The target was a bacterial thioesterase domain-containing protein.

Target sequence: MSEHKPPTHEDVIEYLRDIEPRTVHQTLGLRITRFAAEGCVVETEVDARLFQHAGIVHGGIYALMAESAASTAAAFAVDVSQFRVAGQEISCSHVRPATGGSLRAEARLIHRGKSSLVYLADVENDGKLVSTCRITMAVRPLAG

Starting minibinder: SEFKEEIKKILAKLKKAFDKAVAAGDLELVTQQVLPLLLITIKYVLDSGARPEYTDEEWSALEEMKEKIKTGNVTKQDVKDFFKLQQ

This is the structural model for those sequences.
Amino acid sequence: MSEHKPPTHEDVIEYLRDIEPRTVHQTLGLRITRFAAEGCVVETEVDARLFQHAGIVHGGIYALMAESAASTAAAFAVDVSQFRVAGQEISCSHVRPATGGSLRAEARLIHRGKSSLVYLADVENDGKLVSTCRITMAVRPLAG
Amino acid sequence: SEFKEEIKKILAKLKKAFDKAVAAGDLELVTQQVLPLLLITIKYVLDSGARPEYTDEEWSALEEMKEKIKTGNVTKQDVKDFFKLQQ
């Protein structure tokens, strides 16, 4: 009958303290509205938080939403006990401005490799294409 | 339902990773993979309109686990109890 550590002391996991209020997802109101390993949809409402100096949505927002959708799907496309994913490359063509309404980024898996996953993502503003993106997610071992 | 069954499959994968991490003493696997992915899954369920598919106890556990993970006040026992309740 060796030492028994107090359950609350040994069982406390303090990993995520205070993280939610500081995430870009919280700050920009990003919501996952459809979720699967092969694809994911992220949505938000357009307001001034998303604007660049000329009063239209900053193109970087489209890229951020596209990568968020791809990275969320990719995290569940791997064996989560052995691998994590990280954004490696994103390429976007921004083709229309947006000033209101909502934004919807839908990522779809197009290539599943041993060390990489590739997604295509279209970002739409109220049903009109504003950006088309390709995202490469690196698959990395968890071992440190 | 089809929605709830798909969520159970995702939770089973996360539970498997959690059990492996606990058995190995791998806190990093828990904090860097299991908990963030569990939080994403829970938020998705809570925002999905699927409330009628869940018992009051199951739904309260989703809400409570969400808050515990967000605030960093989650224990290994909390996670074990959560997975057991959700199957």
């Amino acid at each position: 009958m060796s030492e028994h550590k107090p359950p609350t002391h040994e069982d406390v996991i303090e990993y995520l303290r205070d993280i939610e209020p500081r995430t870009v997802h919280q700050t920009l109101g990003l919501r996952i509205t459809r979720f699967a390993a092969e694809g994911c949809v992220v949505e938000t409402e357009v307001d001034a938080r998303l604007f660049q100096h000329a009063g239209i949505v900053h193109g970087g927002i489209y890229a951020l939403m596209a990568e968020s959708a791809a990275s969320t799907a990719a995290a569940f496309a791997v064996d989560v006990s052995q691998f994590r994913v990280a954004g490696q490359e994103i390429s976007c063509s921004h083709v229309r401005p947006a000033t209101g309404g909502s934004l919807r980024a839908e990522a779809r898996l197009i290539h599943r490799g041993k060390s990489s996953l590739v997604y295509l993502a279209d970002v739409e503003n109220d049903g009109k294409l504003v950006s088309t993106c390709r995202i490469t997610m690196a698959v990395r071992p968890l071992a440190g | 339902s089809e929605f709830k069954e798909e969520i159970k499959k995702i939770l089973a994968k996360l539970k498997k990773a959690f059990d492996k991490a606990v058995a190995a003493g791998d806190l990093e696997l828990v904090t860097q993979q299991v908990l963030p992915l569990l939080l994403i899954t829970i938020k998705y369920v809570l925002d999905s309109g699927a409330r009628p598919e869940y018992t009051d106890e199951e739904w309260s556990a989703l809400e409570e686990m969400k808050e515990k993970i967000k605030t960093g006040n989650v224990t290994k026992q909390d996670v074990k109890d959560f997975f057991k309740l959700q199957q």

All structures and binding outcomes described here were predicted by computer, and none was measured in an assay.

## Step 1

The starting design, the first reference, received Leu37 to Tyr in helix 2 and Val74 to Ala in a loop. Leu37 had rested against target Phe76 and Val80, while Val74 touched target Ile13 and shared a backbone hydrogen bond with it.

The pair was annotated as strongly affinity-reducing in prediction and was dropped. No reliable complex emerged. A bulky, polar tyrosine may have suited the nonpolar patch poorly.

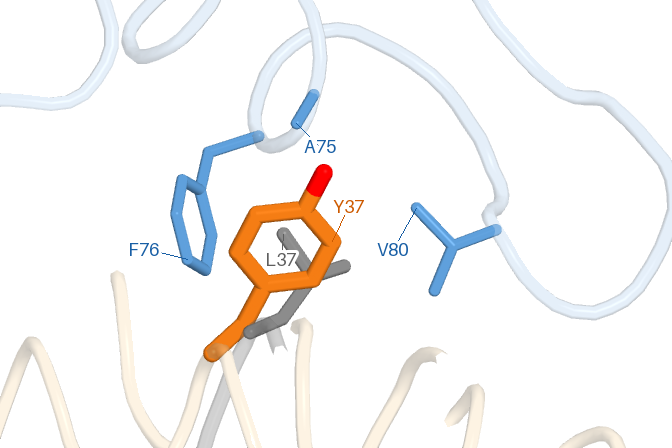
Leu37 to Tyr, overlaid on the reference pose near target Ala75, Phe76 and Val80, with the old side chain gray, the new one orange and target residues blue. These views use one predicted model apiece and draw its polar contacts as dashes; the text goes by what most predictions agree on, which may be fewer bonds.

## Step 2

Val74 to Ala was next paired with Leu35 to Phe in helix 2. Both original residues had touched target Ile13.

Scoring suggested better predicted binding, and this design became the reference. The new phenylalanine reached target Tyr15 as well as Ile13, plausibly covering more nonpolar surface. Ala74 kept the backbone bond, which needs no particular side chain. Its acceptance here pointed to Tyr37 as the likelier problem in step 1.

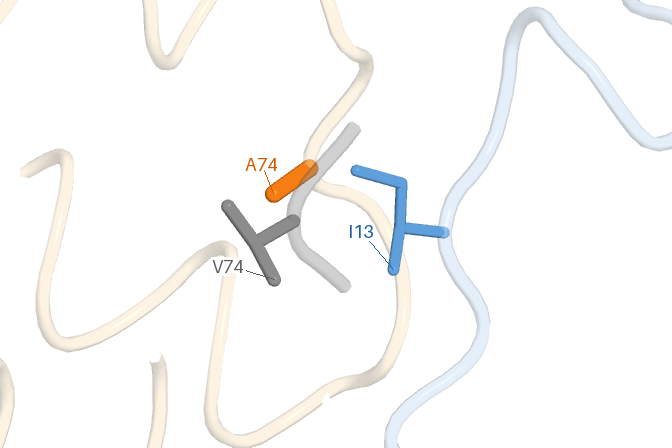
Val74 to Ala beside target Ile13.

## Step 3

The edits were Pro36 to Arg in helix 2 and Lys66 to His in helix 3. Pro36 had lain against target Tyr15, and Lys66 had grazed target Glu20.

Following these edits, the binder was predicted to bind more weakly, so the reference stood. Arg36 only brushed target Thr72 and Ala75, and His66 made no lasting contact. The binder shifted, separating its Leu14 from target Phe76. A long, charged residue was probably a poor substitute for compact proline.

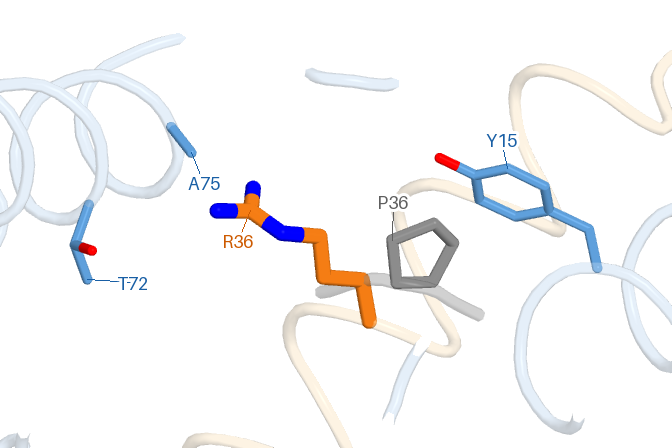
Pro36 to Arg with target Tyr15, Thr72 and Ala75.

## Step 4

Helix 2 received Thr31 to Arg and Thr41 to Val. Thr31 had touched target Tyr15, while Thr41 scarcely reached target Phe35 and Phe76.

Judged against the reference, the pair conferred improved predicted binding, and both edits were kept. Arg31 hydrogen-bonded to the backbone of target Glu14, and Val41 settled against target Phe76. Valine replaces threonine's hydroxyl with a methyl, which likely suited that aromatic neighbor, though either edit could explain the gain.

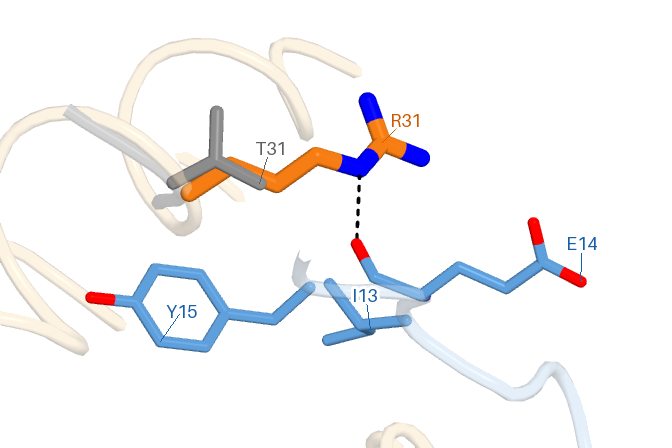
Thr31 to Arg with target Ile13, Glu14 and Tyr15.

## Step 5

Lys13 to Asp in helix 1 accompanied Leu39 to Glu in helix 2. Lys13 had hydrogen-bonded to the backbone of target Phe76, and Leu39 had leaned on target Tyr15.

The predicted annotation was strongly affinity-reducing, and neither edit was retained. No dependable pose was found. Aspartate cannot donate lysine's hydrogen bond, and glutamate put charge at a nonpolar contact, so both were plausible causes.

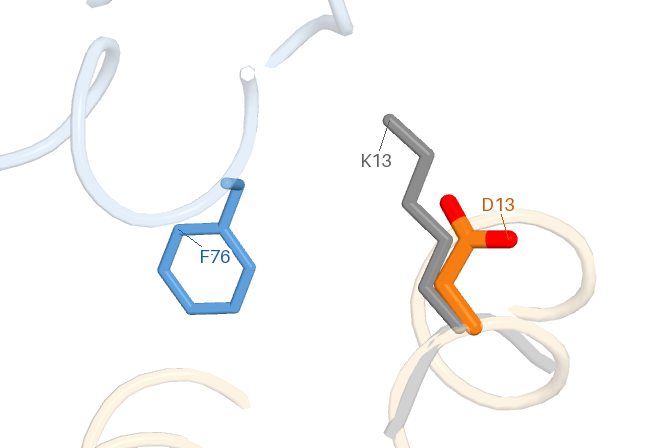
Lys13 to Asp, overlaid on the reference pose beside target Phe76.

## Step 6

This step combined Leu14 to His in helix 1, Phe35 to His, Ala74 to Gly, and Lys76 to Glu in helix 4. Leu14 had touched target Phe76, and the binder's Phe35 had covered target Ile13 and Tyr15. Ala74 and Lys76 had formed backbone bonds with target Ile13 and Asp11, respectively.

Scoring suggested far poorer predicted binding, and the set was discarded. The complex could not be modeled with confidence. The histidines may have been too polar, and Glu76 may have repelled target Asp11.

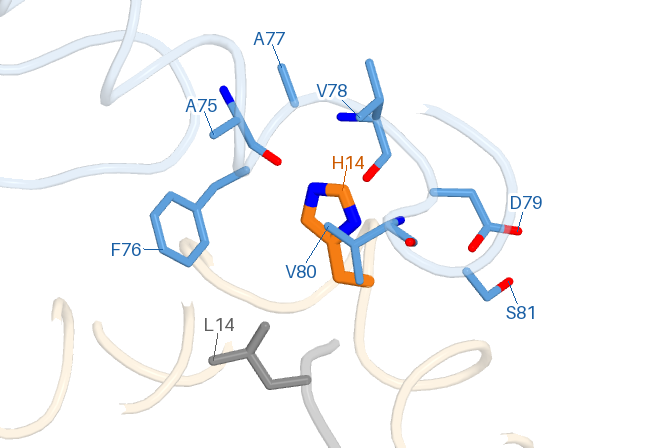
Leu14 to His, overlaid on the reference pose near target Ala75 through Ser81.

## Step 7

Lys20 to Gln in helix 1 joined Leu27 to Ile, Leu29 to Ser and Leu37 to Phe in helix 2. Lys20 had hydrogen-bonded to target Ser81. The leucines had touched, in order, target Ile13, target Ser81 and Leu142, and target Phe76 and Val80.

Following these edits, the binder was expected to bind much more weakly, and the reference remained. No convincing pose emerged. An aromatic residue at position 37 was again suspect, but the other edits clouded the cause.

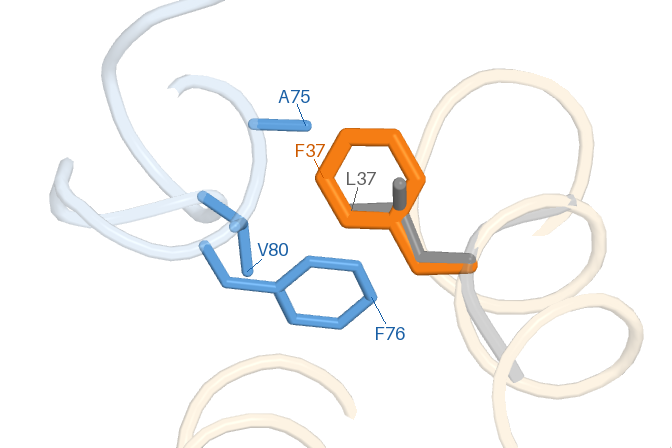
Leu37 to Phe, overlaid on the reference pose near target Ala75, Phe76 and Val80.

## Step 8

The edits were Lys43 to Ala and Tyr44 to Asp, both in helix 2. Lys43 had formed a salt bridge with target Glu20. Tyr44 had lain along the target strand from Ile32 to Phe35, hydrogen-bonding to its backbone.

Against the reference, the pair conferred diminished predicted binding and was set aside. Ala43 made no lasting contact, and Asp44 touched only target Phe35. Aspartate was probably too small to replace the ring's broad coverage.

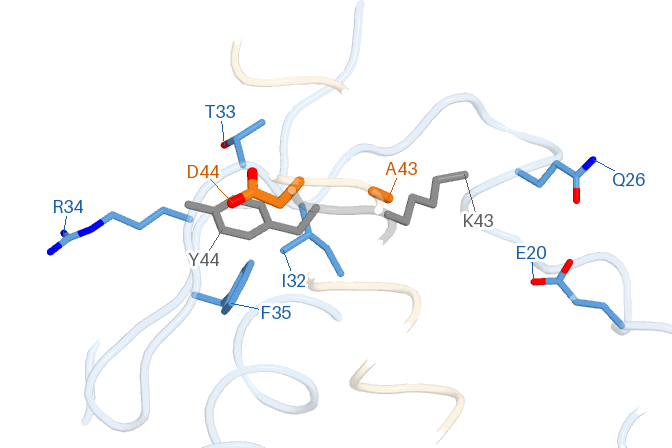
Tyr44 to Asp and Lys43 to Ala with target Glu20, Gln26 and Ile32 through Phe35.

## Step 9

Lys13 to Phe and Arg31 to Phe came with Ile69 to Tyr in helix 3 and Thr75 to Lys in the loop. Lys13 and Arg31 had bonded to the target backbone at Phe76 and Glu14. Ile69 had touched target Tyr15, and Thr75 target Asp11 and Val12.

The set was annotated as strongly affinity-reducing in prediction and was abandoned. In a shifted pose, Phe13 met target Phe76 and Val78, and Phe31 met target His9 and Val12. Tyr69 and Lys75 touched little, and the binder's Phe35 left target Ile13 and Tyr15. The new packing apparently could not offset these losses.

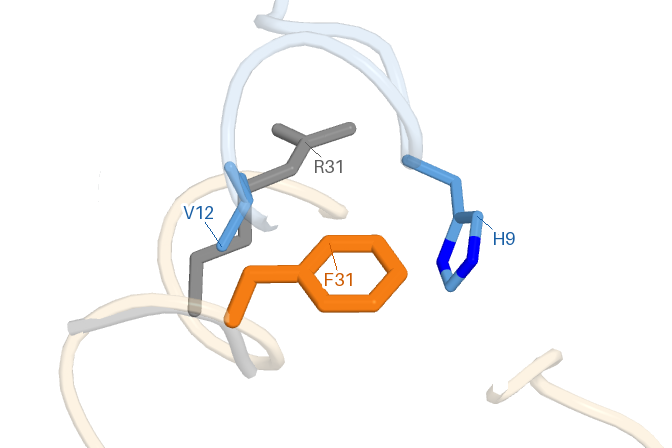
Arg31 to Phe near target His9 and Val12, with the old binder overlaid on the new pose.

## Step 10

The edits were Lys13 to Pro, Leu29 to Arg, Ile40 to Val in helix 2, and Ile69 to Val. Lys13 had bonded to target Phe76, Leu29 had touched target Ser81 and Leu142, Ile40 had grazed target Ile32, Thr72 and Phe76, and Ile69 had met target Tyr15.

Scoring suggested poorer predicted binding, leaving the reference unchanged. Arg29 gained a bond to the backbone of target Gly144, Val40 touched target Phe35, and Val69 stayed on target Tyr15. However, Pro13 lost lysine's bond and may have strained helix 1, while the binder's Gln33 lost its bonds to target Val80 and Phe83.

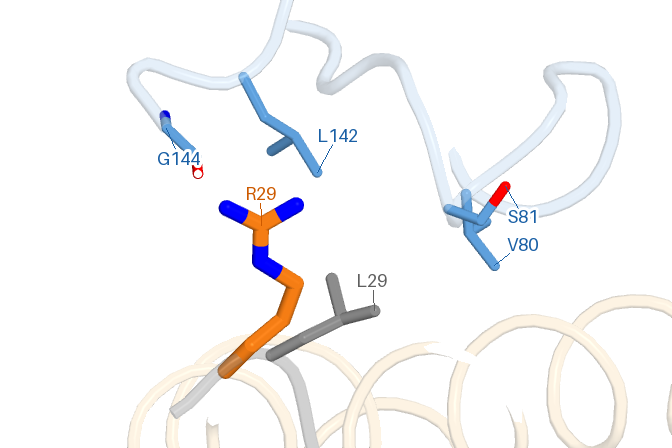
Leu29 to Arg with target Val80, Ser81, Leu142 and Gly144.

## Step 11

Ile10 to Gln in helix 1 joined Phe35 to Tyr, Tyr44 to Met and Thr75 to Gln. Ile10 had touched target Phe35 and Phe76. The others had covered target Ile13 and Tyr15, the Ile32 strand, and Asp11 and Val12, respectively.

Following these edits, the binder was predicted to bind far more weakly, and none was kept. Gln10 retained its partners, but the pose shifted: Tyr35 moved to target Val12 and Leu16, Met44 covered less of the strand, and Gln75 disengaged. Disturbing both aromatic contacts probably contributed.

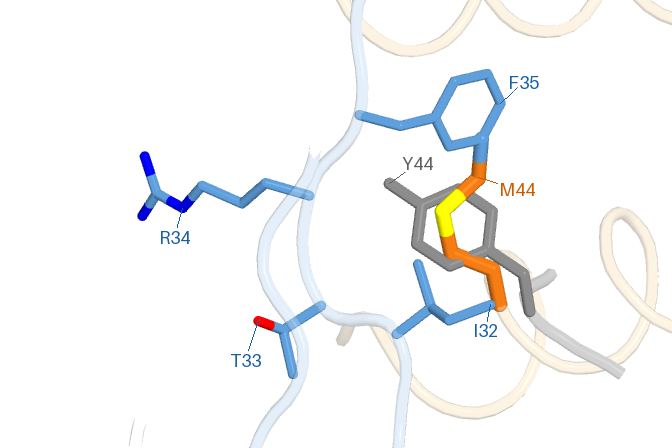
Tyr44 to Met with target Ile32 through Phe35.

## Step 12

Ala17 to Tyr in helix 1 accompanied Ile69 to Tyr. Ala17 had sat against target Ser81, and Ile69 against target Tyr15.

Judged against the reference, the pair conferred greatly diminished predicted binding and was dropped. No trustworthy pose was obtained. A site close enough for alanine to touch may have lacked room for a ring, although Tyr69 could also have contributed.

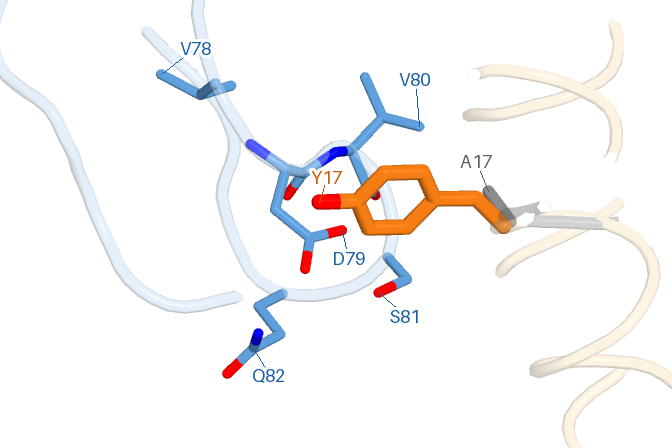
Ala17 to Tyr, overlaid on the reference pose near target Val78 through Gln82.

## Step 13

This step combined Ile10 to Lys, Val41 to Leu, Lys43 to Glu and, in a loop, Glu53 to Leu. Ile10 had touched target Phe35 and Phe76, and Val41 only the latter. Lys43 had paired with target Glu20, while Glu53 had no lasting partner.

The predicted annotation was affinity-enhancing, and this design became the reference. Lys10 kept both aromatic contacts and added a bond to the backbone of target Ala36, while Leu41 reached both rings. Neither Glu43 nor Leu53 engaged the target. Longer reach at positions 10 and 41 was a plausible explanation, and the salt bridge appeared dispensable.

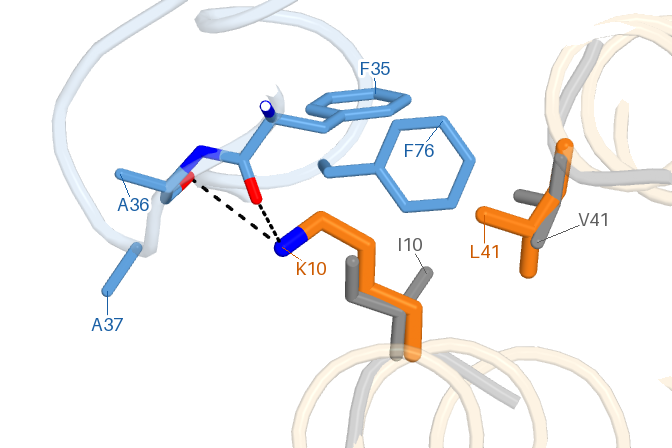
Ile10 to Lys and Val41 to Leu with target Phe35, Ala36, Ala37 and Phe76.

## Step 14

The edits were Glu6 to Tyr in helix 1, Ala17 to Ile, Leu37 to Phe and Leu39 to Met. Glu6 had grazed target Ala37, Ala17 had touched target Ser81, and Leu39 target Tyr15. Leu37 had nestled among target Ala75, Phe76 and Val80.

Scoring suggested much poorer predicted binding, so the reference stood. No reliable complex emerged. Added bulk at position 17 or 37 may again have interfered.

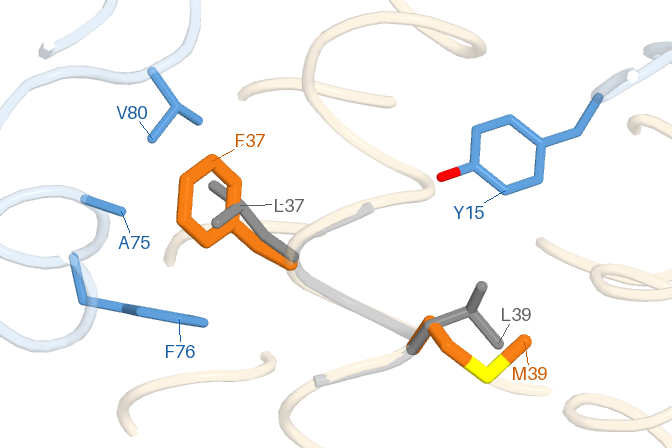
Leu37 to Phe and Leu39 to Met, overlaid on the reference pose near target Tyr15, Ala75, Phe76 and Val80.

## Step 15

Helix 2 received Gln33 to Ser and Pro36 to Leu. Gln33 had hydrogen-bonded to the backbone of target Val80 and Phe83, and Pro36 had touched target Tyr15.

Following these edits, the binder was expected to bind much more weakly, and both were discarded. Ser33 only brushed target Val80, probably being too short to make glutamine's bonds. Leu36 met target Leu16 in a shifted pose that pulled the binder's Leu27 and Val30 off target Ile13.

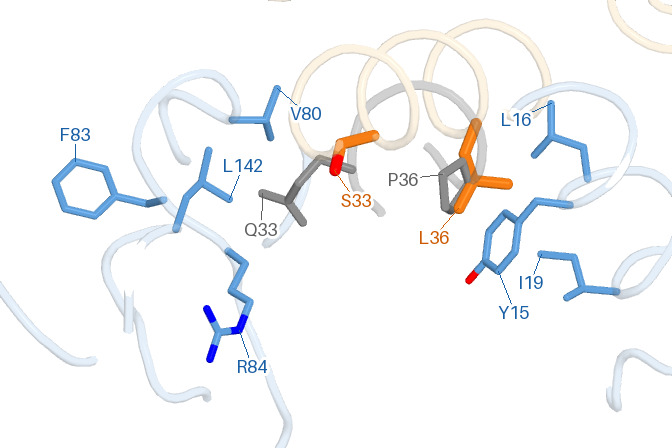
Gln33 to Ser and Pro36 to Leu with target Tyr15, Leu16, Val80 and Phe83.

## Step 16

The edits were Lys13 to Arg, Leu29 to Val, Leu37 to Phe and Tyr44 to Trp. Lys13 and Leu37 had engaged target Phe76, Leu29 target Ser81 and Leu142, and Tyr44 the target's Ile32 strand.

Against the reference, the set conferred sharply diminished predicted binding and was not kept. Arg13 and Phe37 preserved their predecessors' contacts, and Trp44 still covered the strand, now bonding to target Thr33. Val29 lost target Ser81, and Lys10 its bond to target Ala36. These modest differences did not explain so large a decline.

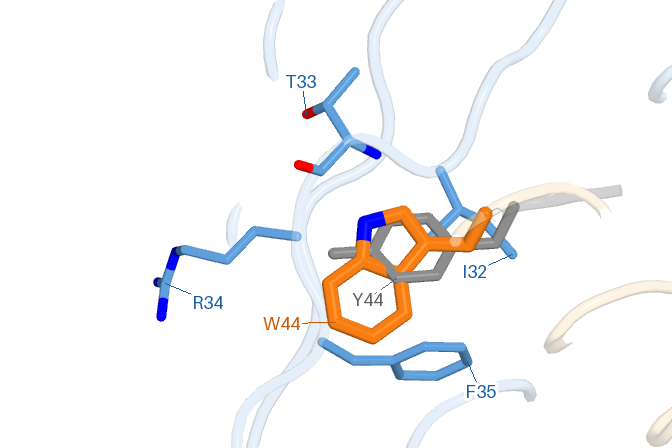
Tyr44 to Trp with target Ile32 through Phe35.

## Step 17

Gln33 to Trp accompanied Leu41 to Ile. Gln33 had bonded to target Val80 and Phe83, and Leu41 had spanned target Phe35 and Phe76.

The pair was annotated as strongly affinity-reducing in prediction and was dropped. Trp33 lay against target Arg84 without those bonds, and Ile41 touched only target Phe76. The binder's Lys10 and Arg31 also lost their bonds to the target backbone. Extra bulk apparently could not substitute for glutamine's amide.

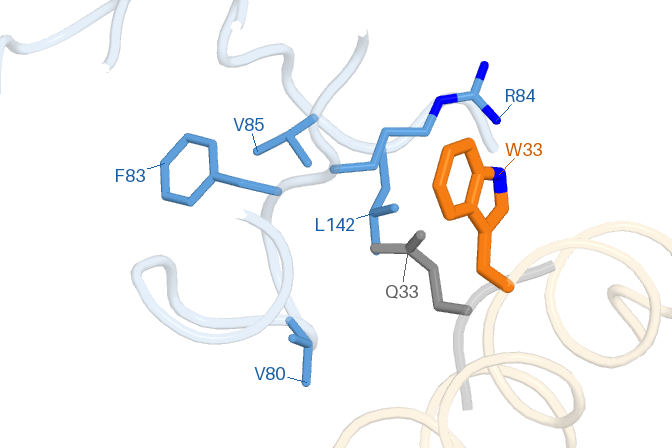
Gln33 to Trp with target Val80, Phe83, Arg84, Val85 and Leu142.

## Step 18

The edits were Ala17 to His, Lys20 to Tyr, Phe35 to Val and Lys76 to Met. Ala17 and Lys20 had contacted target Ser81, the binder's Phe35 had covered target Ile13 and Tyr15, and Lys76 had engaged target Asp11 and Ile13.

Scoring suggested far poorer predicted binding, and the reference remained. No pose could be assigned with confidence. Crowding near target Ser81 and lost coverage at binder position 35 were both possible causes.

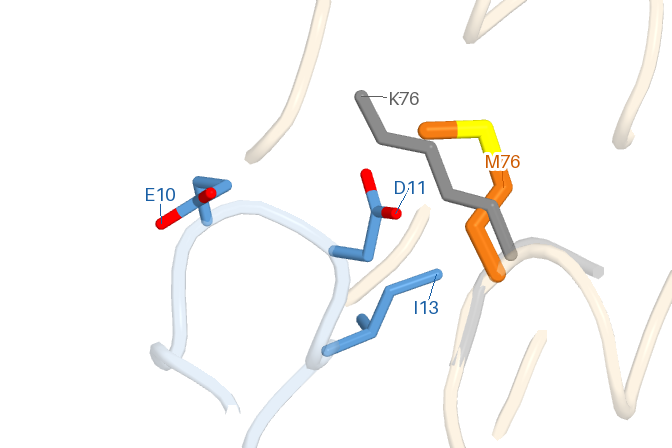
Lys76 to Met, overlaid on the reference pose near target Glu10, Asp11 and Ile13.

## What the predictions favored

The best design came from step 13. It had a confidently modeled interface and was predicted to bind far better than the start. It carried Ile10 to Lys, Thr31 to Arg, Leu35 to Phe, Thr41 to Leu (by way of Val), Lys43 to Glu, Glu53 to Leu and Val74 to Ala.

Final sequence: SEFKEEIKKKLAKLKKAFDKAVAAGDLELVRQQVFPLLLILIEYVLDSGARPLYTDEEWSALEEMKEKIKTGNATKQDVKDFFKLQQ

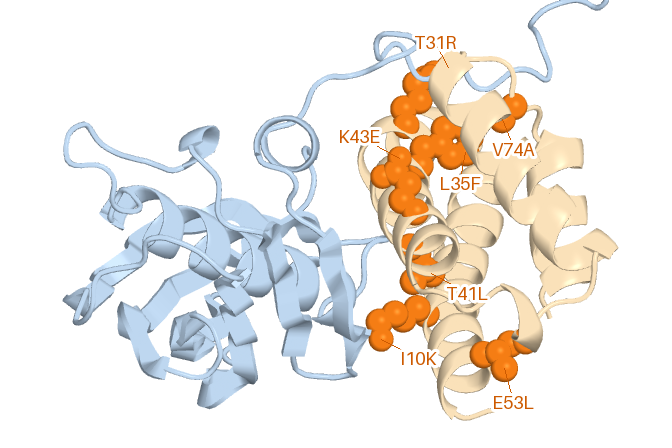
The final complex, with the target pale blue, the binder pale orange and side chains that differ from the start shown as orange spheres.

The predictions favored nonpolar cover on two target patches. Around target Phe35, Phe76 and Val80, this came from binder leucines 14, 37 and 41 and the hydrocarbon stem of Lys10. Around target Ile13 and Tyr15, it came from the binder's Phe35, supported by Leu27, Val30, Pro36, Leu39 and Ile69. The binder's Tyr44 supplied a broad ring along the target's Ile32 strand.

The favored polar contacts mostly addressed the target backbone, through long hydrogen-bond donors at binder positions 10, 13, 31 and 33 and through the main chain at 74 and 76. Near target Ser81, small Ala17 was favored, alongside Lys20 and Leu29.

Because edits always came in groups, the cautions were inferences. On the binder, the predictions argued against enlarging Ala17, placing an aromatic ring at 37, putting acidic residues at 13, 39 or 44, and replacing Gln33, Phe35, Pro36 or Tyr44.